# Fitting a minibinder to a charged surface on a MarR family regulator

A surface rich in charged side chains is already well served by water, so a binder must repay the cost of displacing that water with well-placed polar partners and close nonpolar packing. The site on this target, a MarR family winged helix-turn-helix transcriptional regulator from Actinomycetes, posed that problem: aspartates, glutamates and arginines lay interspersed with prolines and leucines. All structures and outcomes described here were predicted by computation, and none was measured.

Target sequence: MSDEAALDELERSLAAVAQHLAGRATAGDLAERCGFELPPASWALLEHLDDHGPLRVSDIAACHGVDVSSITPRLKRLEQAGLVTRARDRADARSFLISIAPEGARALESVHAARRETLRQALAGTDPAFVAGAATVLRRLSDHLAQESHVAPR

Starting 80-residue minibinder: SDEEELEEIFEELKDFLADNADGLRSKSKEELEEILKKAEEKLKEYEERIKDSKNKKKAEDILVALKHYIRVLNRAIARQ

Predicted structure:
């Protein structure tokens, strides 16, 4: 397979996977898998904390290129569901630190376990070396896209 | 008492999590490995301190939170 044919196939495959995930990432589907109802924007915030560890509210807002006021409603929903905890920053008492609560960790594990099982089923019989190679490629792509998003317009 | 011990551990854990609130992405692999070592030592310590706890939910919550943080650290190290 030529380099151009491989890139074309990769582009089409990524688009198809992304479209499929968007069609399945409804609030109802998340509730069924995780036992709670959470808007997609609030779930994305929980995933962000899972990826970066505890963060100040201001750092979350800056990372998403939005005002703190845009994060506050998402954060409030997570707090009301018991999925995150808020604490004052010891270095700055006017700042708040957001951490994943134990129930938030359980919710993330449940969703991630379901995703891993889906992958196990879909990739049954696939050479593990190809799976590892795909993970490497996706990590490089993800890192590249994350780097570009740091300058995303507000 | 059992409940006082669990509260002390929970506060210790919260302080530990807060020590690195400037983000794990900014840290070197060596720094992350040092934090991971400390987290794993705390996990062993907390497992011993809570092993006979009567409040199973609170004891489990402490371990779940710390184990999750360890997973976050391992992922951050792997990206280095």
């Amino acid at each position: 397979m030529s380099d151009e044919a491989a890139l074309d196939e990769l582009e089409r495959s990524l688009a198809a996977v992304a479209q499929h995930l968007a069609g399945r990432a409804t609030a109802g589907d998340l509730a069924e898998r995780c036992g709670f109802e959470l808007p997609p924007a609030s779930w994305a915030l929980l995933e962000h904390l899972d990826d970066h560890g505890p963060l100040r509210v201001s750092d979350i807002a800056a990372c998403h290129g939005v005002d703190v006021s845009s994060i506050t409603p998402r954060l409030k929903r997570l707090e009301q569901a018991g999925l995150v905890t808020r604490a004052r920053d010891r270095a700055d008492a006017r700042s708040f630190l957001i951490s994943i609560a134990p129930e938030g960790a359980r919710a993330l594990e449940s969703v991630h376990a379901a995703r891993r099982e889906t992958l196990r089923q879909a990739l049954a019989g696939t050479d593990p070396a190809f799976v590892a190679g795909a993970a490497t490629v996706l990590r490089r792509l993800s890192d590249h896209l994350a780097q570009e998003s740091h300058v995303a317009p507000r | 008492s059992d409940e006082e011990e669990l509260e002390e551990i929970f506060e210790e854990l919260k302080d530990f999590l807060a020590d690195n609130a400037d983000g794990l992405r900014s840290k070197s692999k060596e720094e992350l490995e040092e934090i991971l070592k400390k987290a794993e030592e705390k996990l062993k310590e907390y497992e011993e301190r809570i092993k006979d706890s009567k409040n199973k939910k609170k004891a489990e919550d402490i371990l779940v939170a710390l184990k999750h943080y360890i997973r976050v650290l391992n992922r951050a190290i792997a990206r280095q």

In the starting model, the binder's third helix lay against target Asp50, Pro102 and Arg106, while a binder loop reached target His52, Arg90 and Leu97. Each variant was compared with the parent sequence, meaning the best design at that point. All substitutions were in the binder.

## 1. Lys14Gln

Lys14, in the first helix, had no lasting contact with the target. In this binder, Lys14Gln did not appreciably alter predicted binding, and the parent was kept. The glutamine only grazed target Ala87, Leu97 and Ser99. Elsewhere, binder Arg79 met target Arg139 while binder Asp19 lost its salt bridge to target Arg90, changes that may have offset each other.

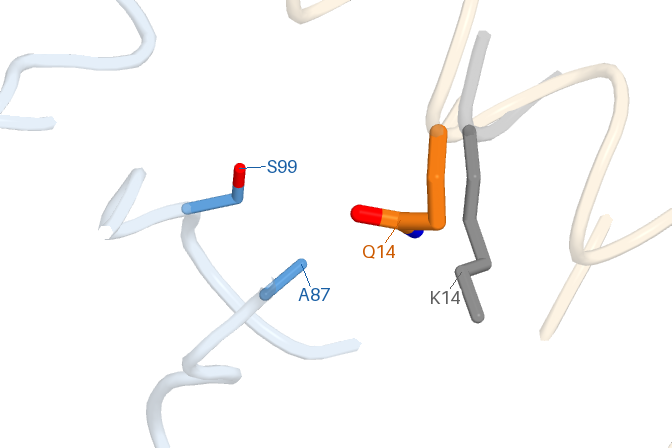
Lys14Gln near target Ala87 and Ser99, with the old side chain in gray, the new one in orange and target residues in blue. Here and below, any dashes link polar atoms that lie close in one sampled model; the discussion ignores those that don't recur across predictions.

## 2. Asp61Ser/Val64Phe

In the third helix, Asp61 touched target Pro102 and paired with Arg106, despite the like charge of nearby target Glu103. Binder Val64 rested against the same proline and arginine. Once both substitutions were introduced, the predicted interaction weakened. No reliable pose emerged, so the lost charge and the added bulk both remained possible causes.

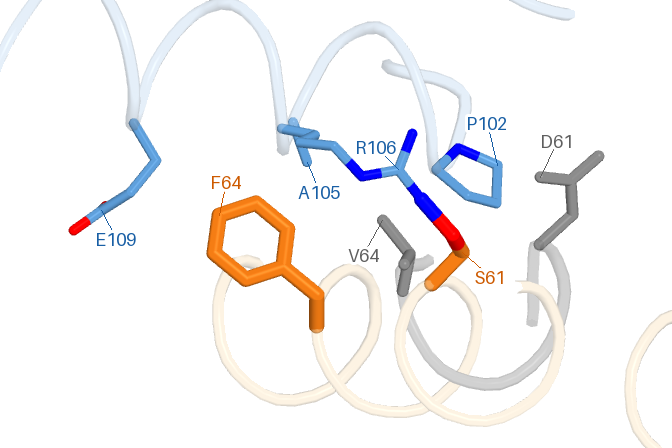
Val64Phe and Asp61Ser with target Pro102, Ala105, Arg106 and Glu109.

## 3. Ala21His/Leu24Ala/Asp61Ser

In the binder's loop, Ala21 lay against target Leu97 and Leu24 brushed target His52 and Gly53, while helical Asp61 paired with target Arg106. Relative to the parent, this combination was likely to be strongly detrimental to binding. The binder could not be placed with confidence, and no single substitution could be blamed.

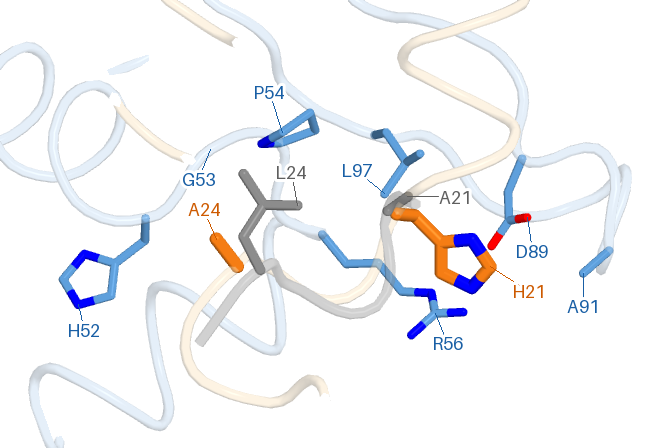
Ala21His and Leu24Ala among target residues including His52, Gly53, Pro54 and Leu97.

## 4. Leu17Met/Asp61Ser/Arg75Lys

Leu17, in the first helix, lightly touched target Pro54. In the third, Asp61 paired with target Arg106, and Arg75 held target Asp50 by a salt bridge and a hydrogen bond to its backbone. The variant was predicted to be a much poorer binder than the parent. Its pose was uncertain, although lysine's more limited hydrogen bonding compared with arginine may have contributed.

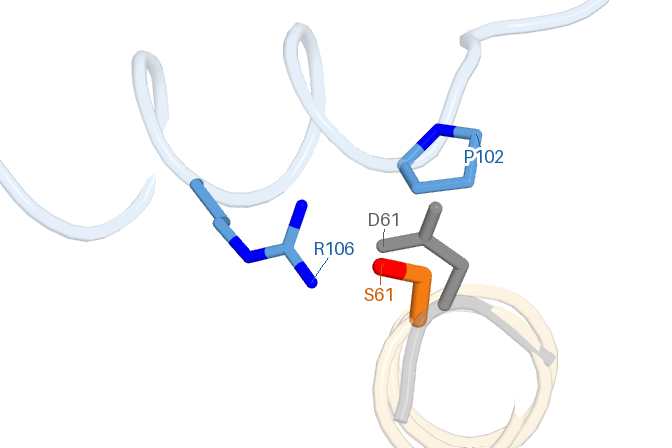
Asp61Ser near target Pro102 and Arg106, with the variant laid onto the parent's pose.

## 5. Asp61Glu/Tyr69Glu

Asp61 sat by target Pro102, Glu103 and Arg106, and Tyr69, on the same binder helix, leaned on target Pro54. In this binder, the two glutamates sharply reduced predicted binding. There was no dependable geometry to inspect, but placing a carboxylate where an aromatic ring had met proline could have been costly.

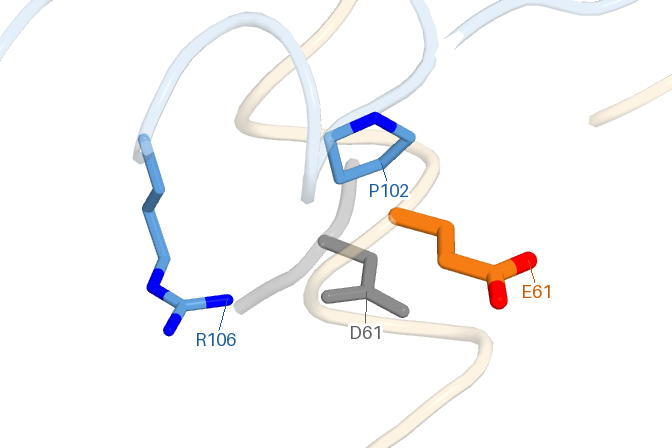
Asp61Glu beside target Pro102 and Arg106.

## 6. Ala21Asp/Arg25Tyr/Ala65Phe

Loop residues Ala21 and Arg25 contacted target Leu97 and His52, respectively, and Ala65 in the third helix just reached target Pro102. With these substitutions introduced, the modelled interaction weakened. The complex was too uncertain to show why, though either alanine site may have lacked room for its replacement.

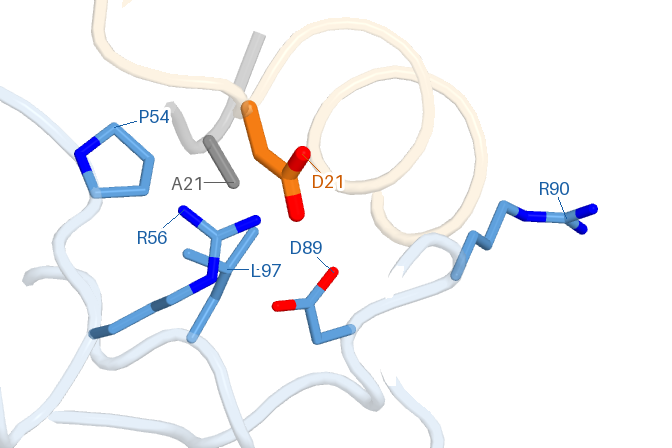
Ala21Asp with target Pro54, Arg56, Asp89, Arg90 and Leu97.

## 7. Lys57Phe/Asp61Met/Arg75Lys

Along the third helix, Lys57, Asp61 and Arg75 formed salt bridges with target Glu103, Arg106 and Asp50, respectively. Replacing them together was expected to be highly detrimental to binding. No trustworthy pose resulted. Disrupted charge pairing was a plausible cause, but the individual bridges' contributions could not be separated.

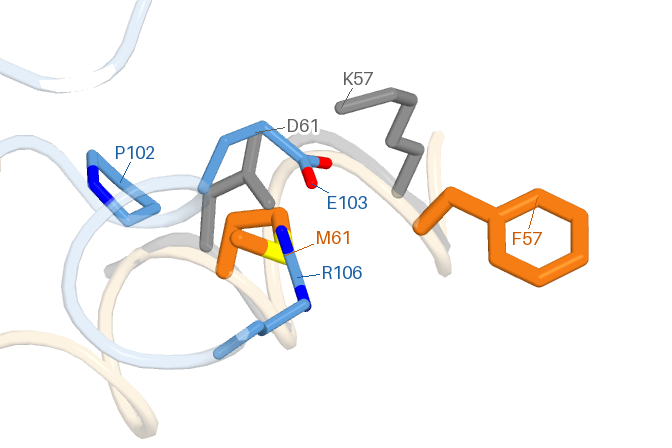
Asp61Met and Lys57Phe near target Pro102, Glu103 and Arg106, with the variant laid onto the parent's pose.

## 8. Arg25Trp

Arg25 rested against target His52 from the binder's loop. Against the parent, Arg25Trp was predicted to give a poorer binder. Yet the tryptophan hydrogen-bonded to the backbone of target Asp51 and contacted that residue, His52, Pro153 and Arg154, while binder Asp22 gained a salt bridge to target Arg56. These contacts did not explain the decline: a busier interface need not be a better one.

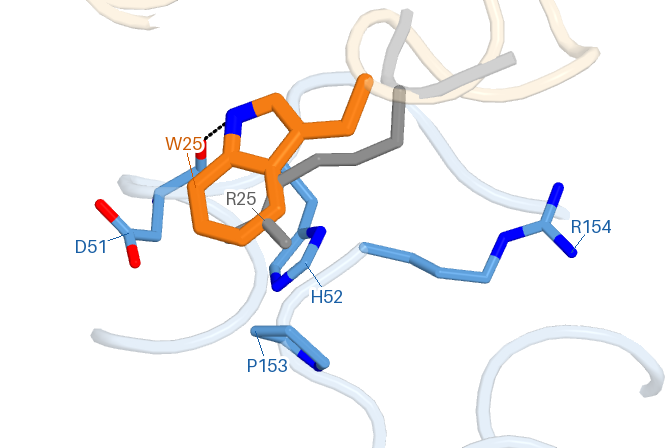
Arg25Trp with target Asp51, His52, Pro153 and Arg154.

## 9. Arg25Lys/Lys57Arg/Tyr69Phe

Binder Arg25, Lys57 and Tyr69 engaged target His52, Glu103 and Pro54, respectively, and each replacement preserved charge or aromatic character. In this binder, the set greatly reduced predicted binding. The pose was unresolved and the cause unclear, so chemical similarity had been a poor guide. The starting design remained the parent.

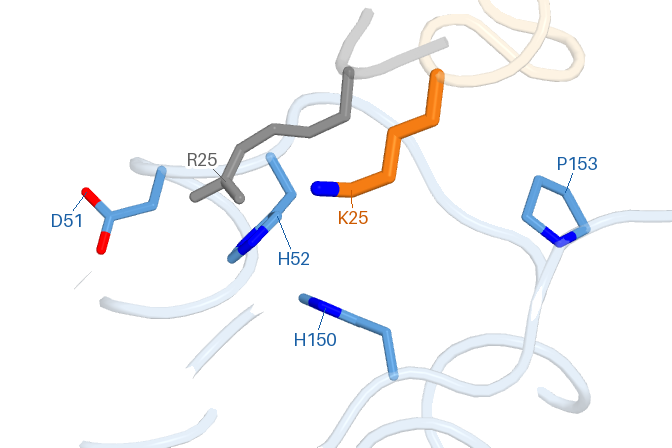
Arg25Lys with target Asp51, His52, His150 and Pro153.

## 10. Leu24Trp/Arg25Trp/Val72Ser

Leu24 skimmed target His52 and Gly53, Arg25 lay on that histidine, and Val72 in the third helix made only glancing contact with target Asp50 through Gly53. Once these substitutions were introduced, the predicted interaction strengthened, and the variant became the parent sequence.

Binder Trp24 covered target Asp51, His52 and Gly53 and made a main-chain hydrogen bond with the histidine's backbone. Trp25 touched target His52 and Pro153, and Ser72 hydrogen-bonded to target Asp50. Binder Asp22 and His68 gained polar partners in target Arg56 and Glu109, although Arg75 lost its bond to the target backbone. Because Arg25Trp alone had been unfavorable, the gain probably depended on the broader ring at 24, the hydroxyl at 72, or the combination.

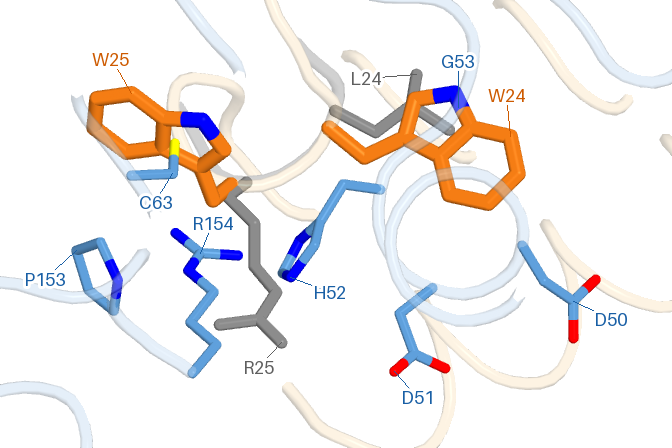
Arg25Trp and Leu24Trp with target residues including Asp51, His52, Gly53 and Pro153.

## 11. Val64Ala/Arg79Lys

In this parent, Val64 contacted target Arg106, and Arg79, near the end of the third helix, met target Arg139 through packing and a backbone hydrogen bond. The pair of substitutions was likely detrimental to binding. Neither new residue kept a stable contact, and the binder shifted, bringing its first helix onto target Pro102. The smaller side chains may have fallen short of their partners.

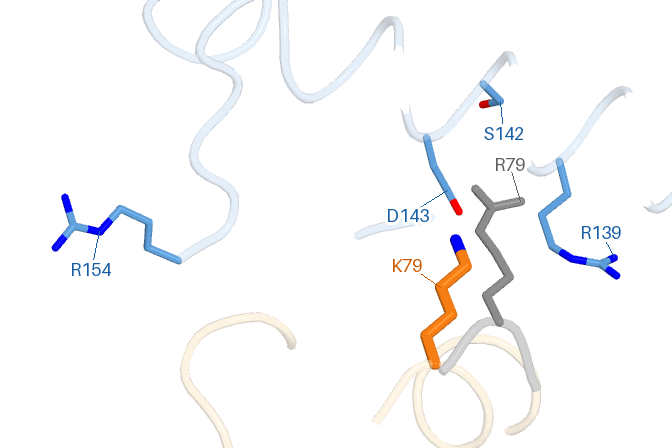
Arg79Lys with target Arg139, Ser142, Asp143 and Arg154.

## 12. Arg79Gln

Here Arg79, which lay against target Arg139, was replaced alone. The result was predicted to be a poorer binder than the parent. Glutamine found no lasting partner, suggesting that the arginine contact was useful. Despite their like charges, arginines can stack through their flat guanidinium groups.

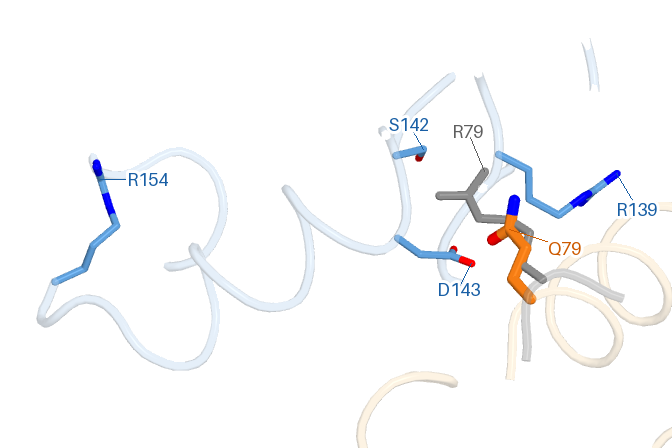
Arg79Gln with target Arg139, Ser142, Asp143 and Arg154.

## 13. Asp15Trp/Leu17Phe

In the first helix, Asp15 formed a salt bridge with target Arg90, while Leu17 only grazed target Pro54, Leu97 and Ser99. In this binder, the two substitutions boosted predicted binding, and both were carried forward. Trp15 lay against target Arg90, and Phe17 settled onto target Pro54 and Ser99. Aromatic faces suit both arginine and proline, so either ring might have outweighed the lost salt bridge.

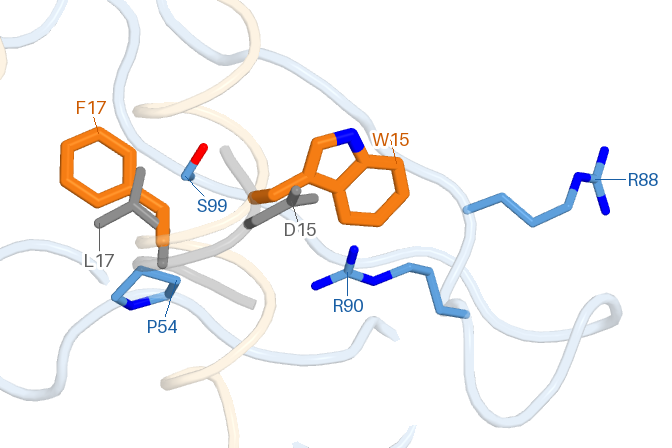
Asp15Trp and Leu17Phe with target Pro54, Arg88, Arg90 and Ser99.

## 14. Phe10Asn/Phe17Tyr/Ala65Glu

Phe10, in the first helix, brushed target Pro102, on which binder Ala65 rested, and Phe17 contacted target Pro54 and Ser99. Once these more polar residues were introduced, the computed interaction weakened. Asn10 had no steady partner, and Tyr17 and Glu65 made only marginal contacts, consistent with a loss of nonpolar packing around the target's prolines.

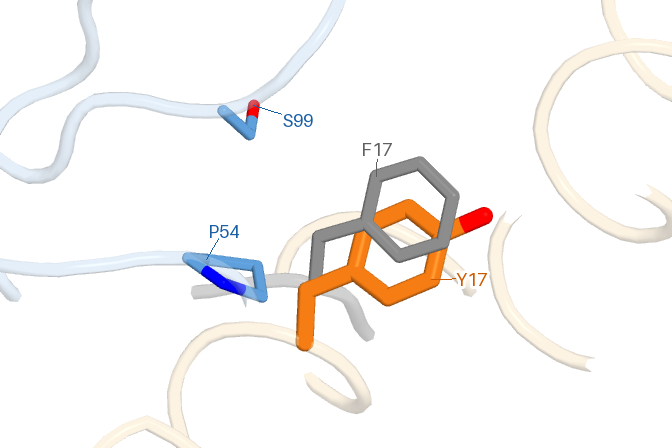
Phe17Tyr beside target Pro54 and Ser99.

## 15. Val64Ile/Ser72Ala

Val64 lay against target Pro102 and Arg106, and Ser72 hydrogen-bonded to target Asp50. Relative to the parent, this pair was likely to be very detrimental to binding. Ile64 kept the arginine contact but lost the proline, and Ala72 scarcely reached the aspartate. The missing hydroxyl, the altered fit at 64, or both could have been responsible.

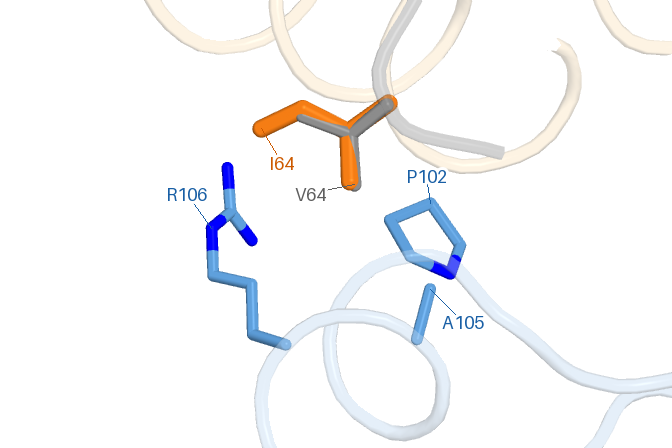
Val64Ile with target Pro102, Ala105 and Arg106.

## 16. Ala76Leu

Ala76, in the third helix, made faint contact with target Asp51. Against the parent, Ala76Leu was predicted to leave a far poorer binder. Leucine formed no persistent contact. A larger nonpolar group may have suited this acidic edge badly, but the contacts did not account for so large a loss.

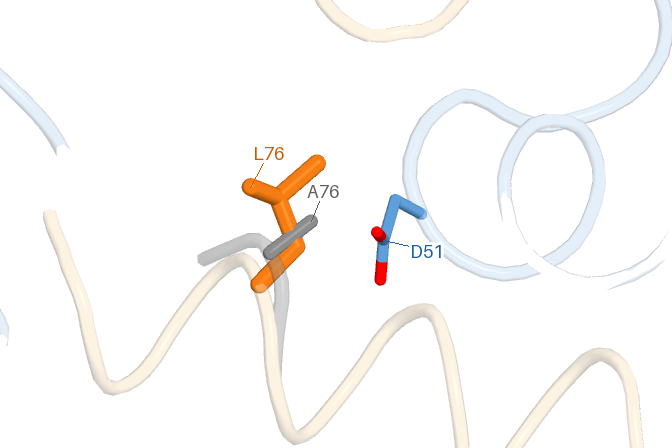
Ala76Leu near target Asp51.

## 17. Glu60Leu

Glu60, in the third helix, only just reached target Arg106. In this binder, Glu60Leu boosted predicted binding and joined the parent sequence. Leucine itself had no steady target contact, but the pose shifted. Binder Leu13 and Lys14 met target Pro102, and Lys14 also reached target Thr85. Meanwhile, Trp15 left target Arg90, and Asp61 lost its contact with target Pro102 and its salt bridge to Arg106. The benefit therefore appeared indirect, perhaps arising from how the helices sat on the target.

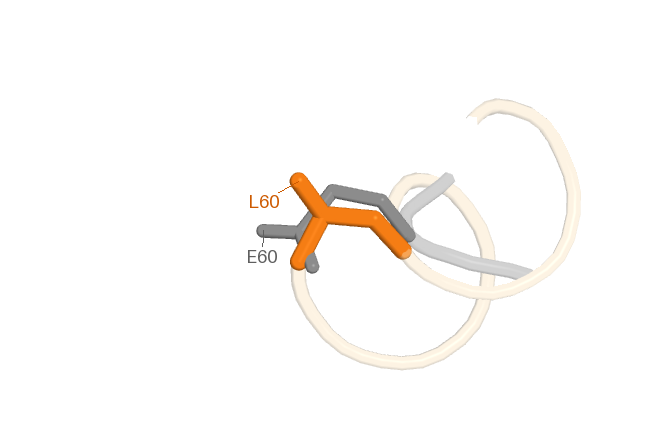
Glu60Leu, with the old binder laid onto the new pose and no target residue close enough to draw.

## 18. Phe10Gln

Phe10 now rested on target Pro102. Once Phe10Gln was introduced, the predicted interaction weakened greatly. Glutamine made no stable contact, and the binder moved, with Leu13 and Lys14 also leaving that proline as Trp15 returned to target Arg90. The phenyl ring had probably helped hold the first helix on this nonpolar patch.

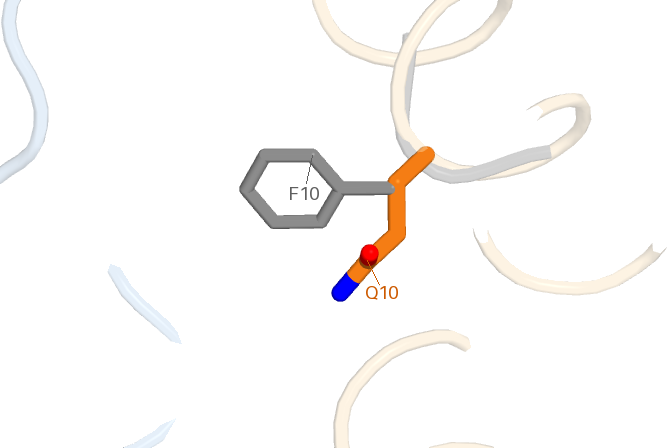
Phe10Gln, with the old binder laid onto the new pose and no target residue close enough to draw.

## What the predictions favor at this site

The best design was variant 17, predicted to bind far better than the start. It carried Asp15Trp/Leu17Phe/Leu24Trp/Arg25Trp/Glu60Leu/Val72Ser.

Final sequence: SDEEELEEIFEELKWFFADNADGWWSKSKEELEEILKKAEEKLKEYEERIKDSKNKKKALDILVALKHYIRSLNRAIARQ

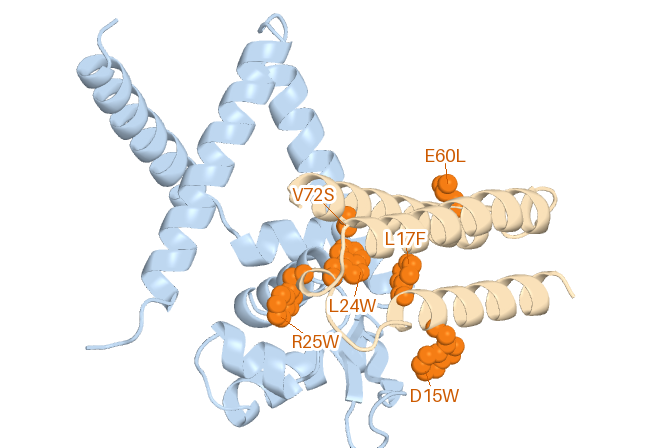
The final complex, with the target in pale blue, the binder in pale orange and side chains that differ from the start as orange spheres.

The predictions favored nonpolar packing around target Pro102, supplied by binder Phe10, Leu13, Phe17 and Ala65 together with Lys14. The evidence was clearest for Phe10, which was tested alone. Nearby, binder Val64 lay against target Arg106 and Glu109, and leucine was preferred to glutamate at binder position 60 without steadily touching the target.

In the binder's loop, the favored design laid Trp24 over target His52 and Gly53, with main-chain hydrogen bonds from Gly23 and Trp24 to the target's backbone. Acidic Asp19 and Asp22 matched target Arg90 and Arg56. Trp15 and Trp25 arrived in combinations and were not among the final contacts, so their own value remained uncertain.

Around target Asp50, the models favored hydrogen-bond donors and positive charge, provided by binder His68, Ser72 and Arg75. They also preferred a small alanine at binder position 76 and an arginine at 79, facing target Arg139.

The predictions argued against a polar amide at binder position 10, leucine at 76 and glutamine at 79. Variants that replaced binder Asp61, Val64, Tyr69 or Arg75, or removed the Ser72 hydroxyl, also fared worse, but always alongside other substitutions, so the case for preserving each of those residues was less certain.